Engineer: The target is an antirestriction protein from Alcaligenaceae: MLTGELAVYGWLDRLSEDYHGGYWHYYEIPGSFYMAPTGHDTLRIVWPLNWCNRTMSADAAGIVATLFALSELCQRPQGADLVDKYCALREFASVHAEASAILAAID

The starting antibody Fv has heavy (HC) and light (LC) chains, each numbered sequentially: VH: EVQLVESGGGLVQPGGSLRLSCAASEFTIDDYNMSWVRQAPGKGLEWVSVILPDGSTYYADSVKGRFTISRDSSKNTLYLQMNSLRAEDTAVYYCARDTSEAHLAYWGQGTLVTVSS VL: DIQMTQPPSPLFASVGDRVTITCRASQSIFRTLAWYQQKPGKAPKLLIYKASRLQSGVPSRFSGSGSETEFTLTISSLQPDDFATYYCQQSLMNTITFGQGTKVEIK

Analyst: All structures and binding effects here are predictions, not laboratory measurements.

Engineer: What happens with lysine in place of HC Asn33 and phenylalanine in place of LC Tyr49?

Analyst: The predicted effect is negative. Originally Asn33 rests against target Tyr23, and Tyr49 against target His20. A long, charged lysine may fit poorly, but the candidate has no reliable pose to confirm that.

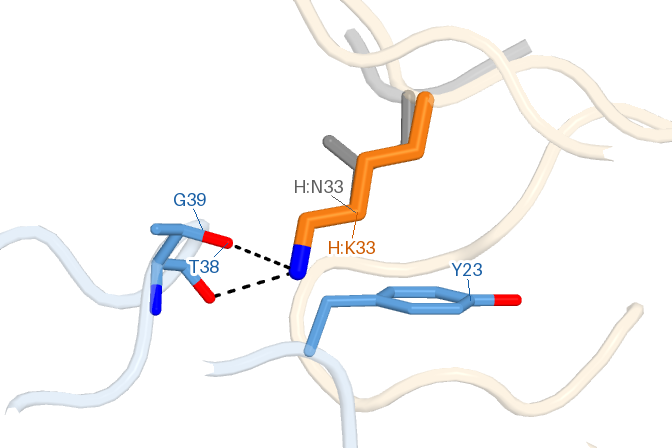
Lysine (orange) in place of HC Asn33 (gray), with target Tyr23, Thr38 and Gly39 in blue. Each close-up shows one of several predicted models, with close polar atoms joined by dashes; a bond that most other predictions lack is treated as absent in the text.

Engineer: And tryptophan in place of HC Leu52, with tyrosine in place of LC Asn94?

Analyst: That is computed to be unfavorable. Leu52 lies against target Tyr23 and Thr38, while Asn94 hydrogen-bonds to the target Trp24 backbone. The new contacts are uncertain, though larger rings could crowd this area.

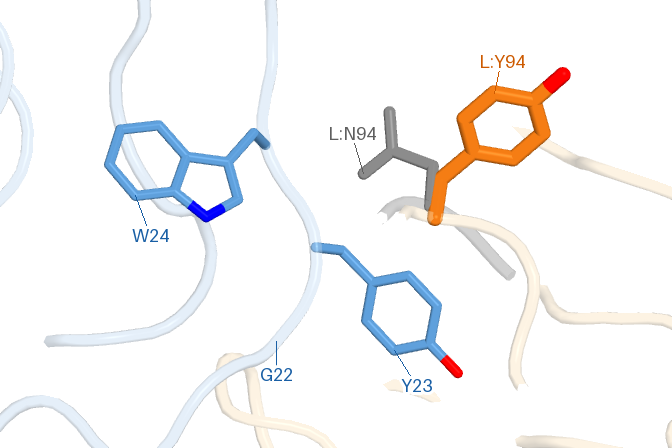
Tyrosine in place of LC Asn94, overlaid on the earlier pose beside target Tyr23 and Trp24.

Engineer: What about valine in place of HC Leu52 and arginine in place of LC Ile96?

Analyst: The pair is computed to be unfavorable. Both original residues border target Tyr23, Ile96 only grazing it. Without a dependable pose, shorter reach and a buried charge are only possible causes.

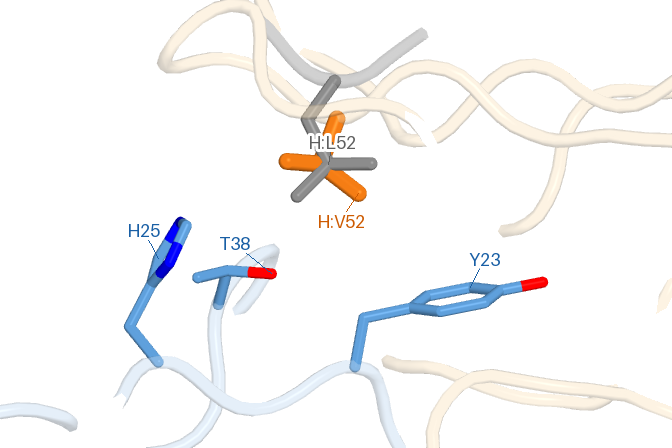
Valine in place of HC Leu52, near target Tyr23, His25 and Thr38.

Engineer: Aspartate in place of HC Asn33, plus glycine in place of LC Phe30?

Analyst: The predicted effect is negative. Asn33 touches target Tyr23, and Phe30 covers the target helix at Leu6, Tyr9, Gly10 and Asp13. Glycine presumably forfeits that cover, although the new arrangement is unclear.

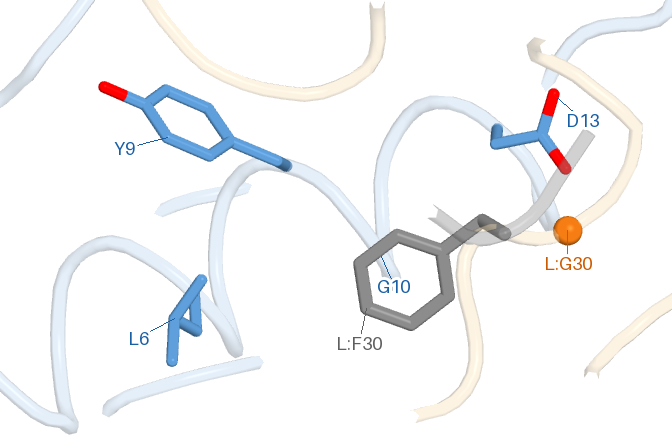
Glycine in place of LC Phe30, facing target Leu6, Tyr9, Gly10 and Asp13.

Engineer: How do asparagine in place of HC Asp54 and glycine in place of HC Ala102 fare?

Analyst: They are computed to be unfavorable. Asp54 hydrogen-bonds to target His25, and Ala102 nestles against target Gly22 and Tyr23. Removing a charge and a methyl group may weaken those contacts, but no trustworthy pose emerges.

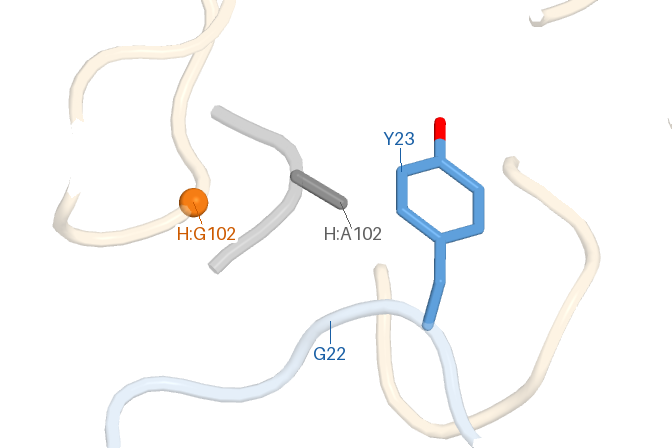
Glycine in place of HC Ala102, overlaid on the earlier pose beside target Gly22 and Tyr23.

Engineer: And glycine in place of HC Glu101?

Analyst: The predicted effect is positive, making this the best design so far. In CDR-H3, glutamate touches target His20 and hydrogen-bonds to target His40 and, through its backbone, Gly22. Glycine only brushes target residues 20 to 22, while LC Thr32 gains contact with His20. A smaller, more flexible residue may let its neighbors settle better.

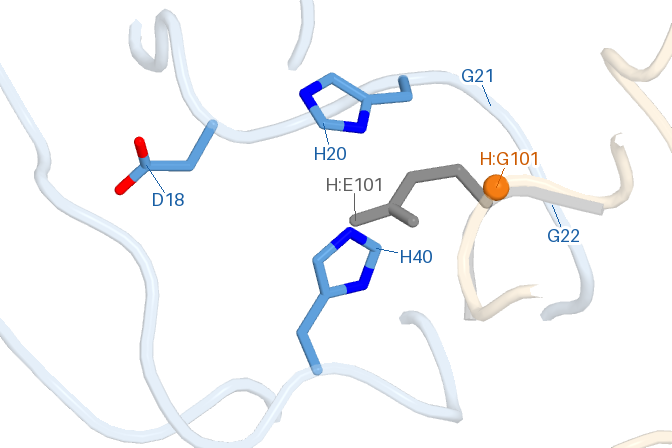
Glycine in place of HC Glu101, near target His20, Gly22 and His40.

Engineer: From there, serine in place of HC Asp54 and tyrosine in place of LC Leu92?

Analyst: That is computed to be strongly unfavorable. Serine may fall short of aspartate's partner, target His25, and tyrosine may be too large where leucine meets target Tyr9. Neither can be placed reliably.

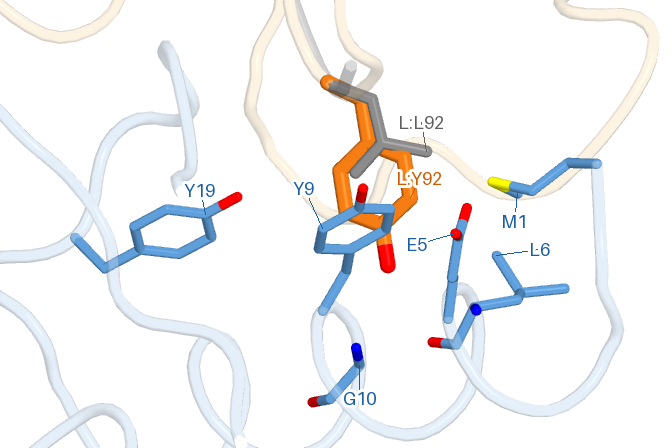
Tyrosine in place of LC Leu92, overlaid on the earlier pose near target Met1, Leu6 and Tyr9.

Engineer: Methionine in place of HC Leu52, with tyrosine in place of LC Arg53?

Analyst: The predicted effect is strongly negative. The mutations put at risk leucine's fit against target Tyr23 and Thr38, and arginine's hydrogen bonds to target His20 and the Glu17 backbone. What replaces these is unresolved.

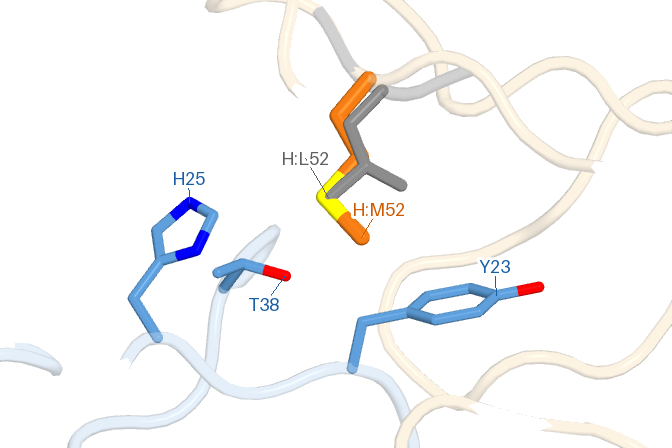
Methionine in place of HC Leu52, beside target Tyr23, His25 and Thr38.

Engineer: What of tyrosine in place of HC Leu52 and lysine in place of LC Asn94?

Analyst: This candidate is computed to be highly unfavorable. Both original residues contact target Tyr23, and Asn94 bonds to the target Trp24 backbone. Longer side chains may disturb that fit, though their placement is uncertain.

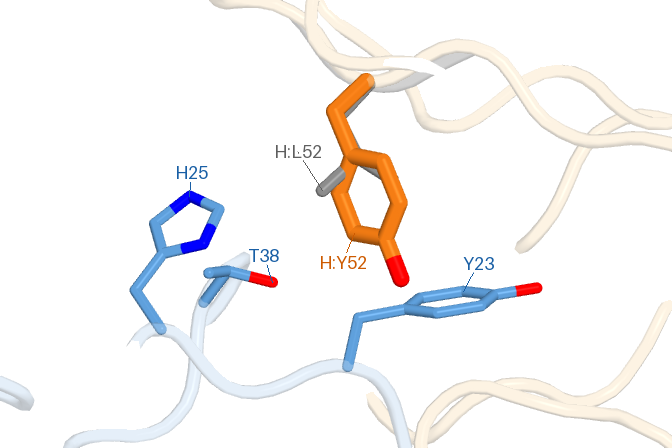
Tyrosine in place of HC Leu52, overlaid on the earlier pose near target Tyr23, His25 and Thr38.

Engineer: Leucine in place of HC Gly101, and lysine in place of LC Arg31?

Analyst: The predicted effect is large and negative. Gly101 skims target residues 20 to 22, and Arg31 grazes target Asp13. With no credible pose, I can only suggest that restoring bulk at 101 undoes glycine's benefit.

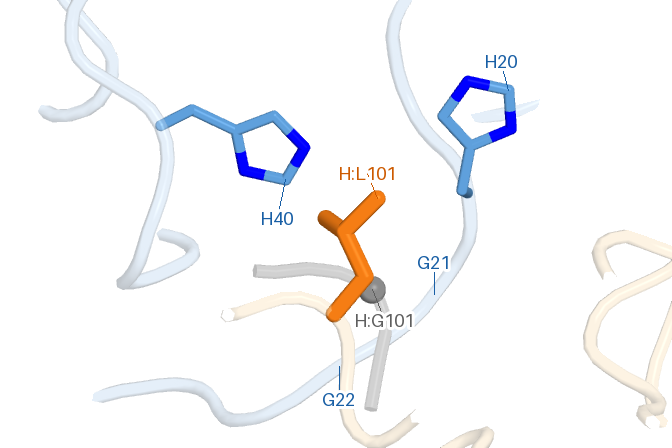
Leucine in place of HC Gly101, near target His20, Gly21, Gly22 and His40.

Engineer: How about tryptophan in place of HC Asp98 and tyrosine in place of LC Lys50?

Analyst: Together they are computed to be very unfavorable. Asp98 hydrogen-bonds to target Tyr23, and Lys50 to the target backbone at Ser16, Glu17 and Tyr19. The new geometry is unknown, but a tyrosine hydroxyl is unlikely to replace an amine that can donate three hydrogen bonds.

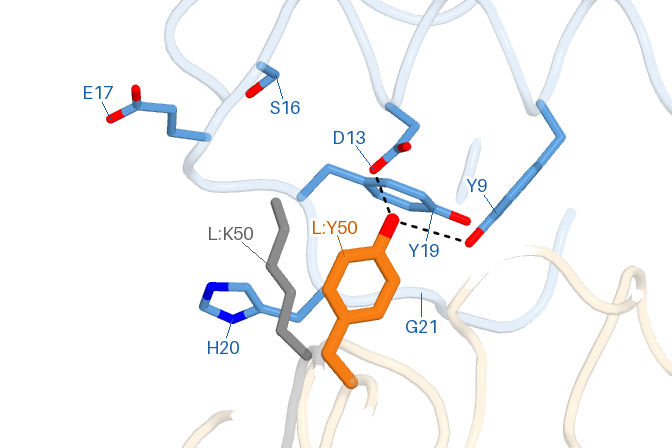
Tyrosine in place of LC Lys50, beside target Ser16, Glu17, Tyr19 and His20.

Engineer: Glycine in place of LC Met93, with valine in place of LC Ile96?

Analyst: The predicted effect is positive, and both CDR-L3 mutations carry forward. Methionine's packing against target Tyr9 gives way to glancing contacts, while valine meets target Tyr23 more fully than isoleucine does. HC Asp98 loses its packing on that ring. Smaller residues may seat the loop better, but their contributions cannot be separated.

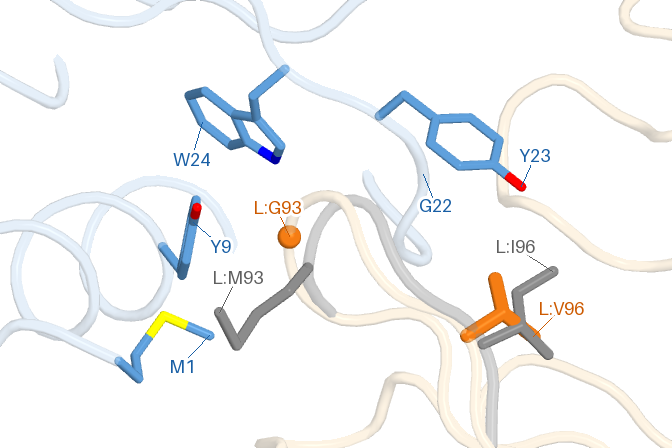
Glycine in place of LC Met93 and valine in place of LC Ile96, near target Tyr9, Tyr23 and Trp24.

Engineer: And asparagine in place of HC Ser100?

Analyst: The predicted effect is neutral, so serine stays. Serine touches target Gly39 and His40. Asparagine adds a hydrogen bond to the Gly39 backbone but leaves His40, apparently an even trade.

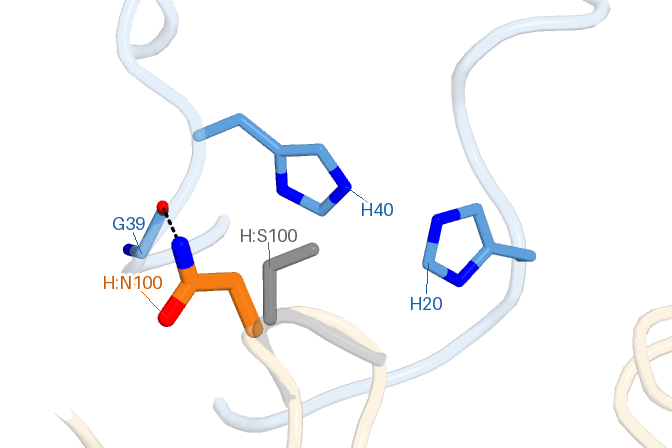
Asparagine in place of HC Ser100, with target His20, Gly39 and His40.

Engineer: Histidine in place of HC Ser100, plus leucine in place of LC Gly93?

Analyst: That is computed to be strongly unfavorable. Serine sits against target Gly39 and His40, and glycine lightly touches target Tyr9 and residues 22 to 24. Crowding is plausible, though no dependable structure shows it.

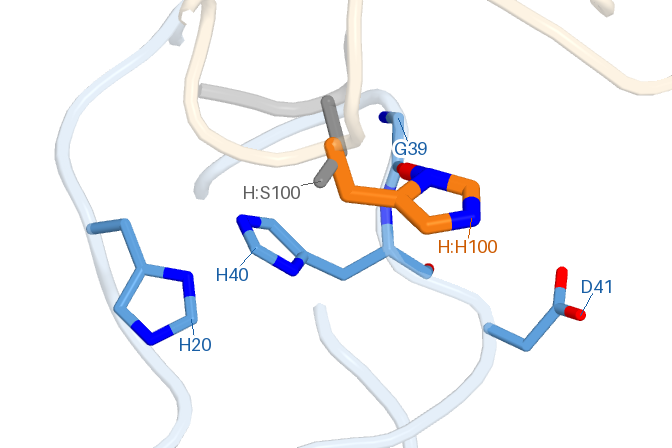
Histidine in place of HC Ser100, near target His20, Gly39 and His40.

Engineer: What about phenylalanine in place of HC Tyr58 and methionine in place of HC Leu104?

Analyst: The pair is computed to be favorable and joins the best design so far. Phenylalanine stays against target Tyr23 but loses tyrosine's hydrogen bond to the target Trp24 backbone. Neither residue at 104 steadily touches the target. The benefit may be indirect: HC Trp47 gains packing and a hydrogen bond with Tyr23, and HC Ser100 bonds to target His20.

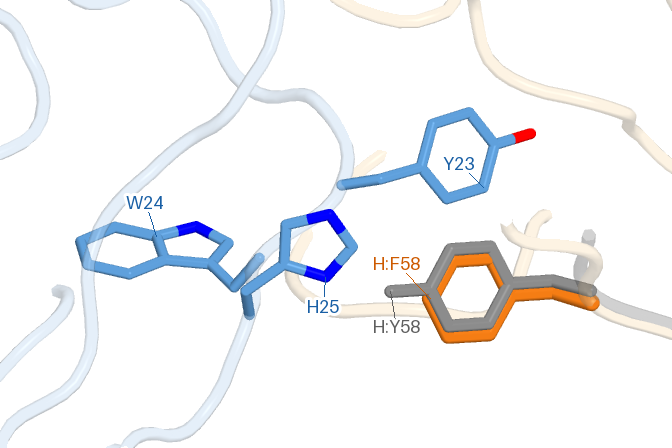
Phenylalanine in place of HC Tyr58, beside target Tyr23, Trp24 and His25.

Engineer: Glutamate in place of HC Asp98, with leucine in place of HC His103?

Analyst: The predicted effect is positive, and both are kept. Aspartate scarcely reaches target Tyr23, whereas the longer glutamate lies against it and forms a hydrogen bond. Leucine keeps histidine's packing on target His20 without its bond to that backbone. The HC Ser100 backbone now bonds to His20, though Ser100 leaves target Gly39 and HC Trp47 leaves Tyr23. Better reach may help, but neither mutation is tested alone.

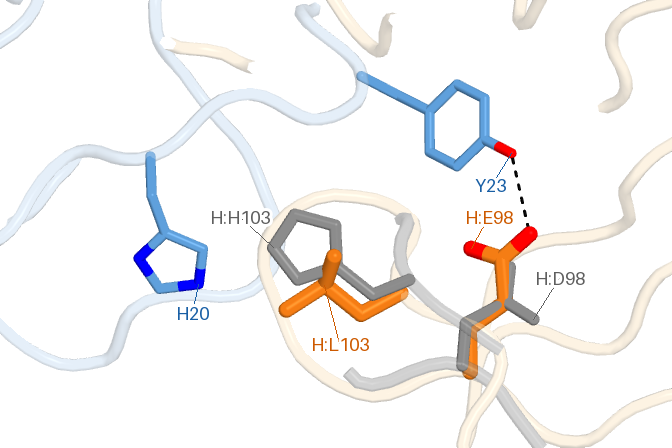
Leucine in place of HC His103 and glutamate in place of HC Asp98, with target His20 and Tyr23.

Engineer: And aspartate in place of HC Asn33, with lysine in place of LC Arg53?

Analyst: This is computed to make little difference, so neither is kept. Aspartate packs against target Tyr23, which asparagine only grazes. Lysine preserves the salt bridge to target Glu17 but drops the bond to its backbone. Since aspartate is tolerated here, losing LC Phe30 seems the likelier problem in their earlier pairing.

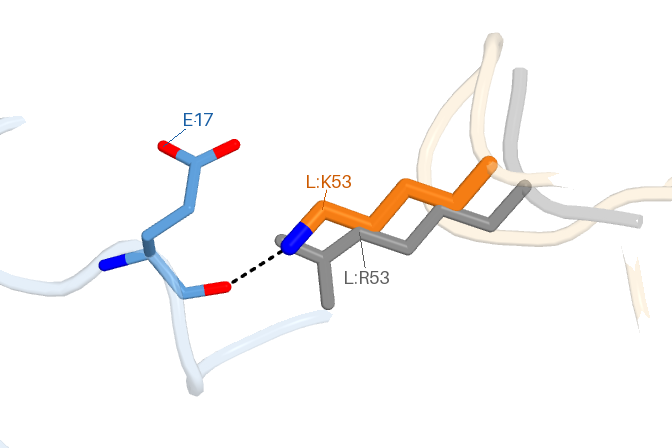
Lysine in place of LC Arg53, beside target Glu17.

Engineer: Which design is best overall?

Analyst: It carries HC Phe58, Glu98, Gly101, Leu103 and Met104, with LC Gly93 and Val96. It is computed to be far more favorable than the start, with a confidently predicted interface: VH: EVQLVESGGGLVQPGGSLRLSCAASEFTIDDYNMSWVRQAPGKGLEWVSVILPDGSTFYADSVKGRFTISRDSSKNTLYLQMNSLRAEDTAVYYCARETSGALMAYWGQGTLVTVSS VL: DIQMTQPPSPLFASVGDRVTITCRASQSIFRTLAWYQQKPGKAPKLLIYKASRLQSGVPSRFSGSGSETEFTLTISSLQPDDFATYYCQQSLGNTVTFGQGTKVEIK

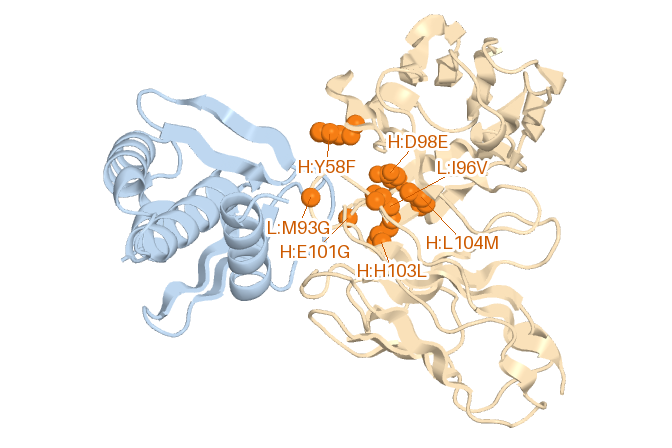
The final complex, with the target pale blue, the binder pale orange and mutated side chains as orange spheres.

Engineer: What does this target want from a binder?

Analyst: The predictions favor surrounding target Tyr23 with nonpolar side chains, namely HC Val50, Leu52, Phe58 and Ala102 and LC Val96, plus a hydrogen bond from HC Glu98. Target His20 takes packing from HC Leu103 and LC Tyr49, and hydrogen bonds from HC Ser100. They also favor an aromatic LC Phe30 on the target helix, and positive charges at LC 31, 50 and 53 facing target Asp13 and Glu17. Short polar residues, HC Asp54 and LC Asn94, bond to target His25 and the Trp24 backbone.

They favor glycine at HC 101 and LC 93, and argue against added bulk there, replacing HC Leu52, putting positive charge beside target Tyr23, or exchanging LC Lys50 or Arg53 for aromatic rings. Those cautions come from paired mutations, so each position's share remains uncertain.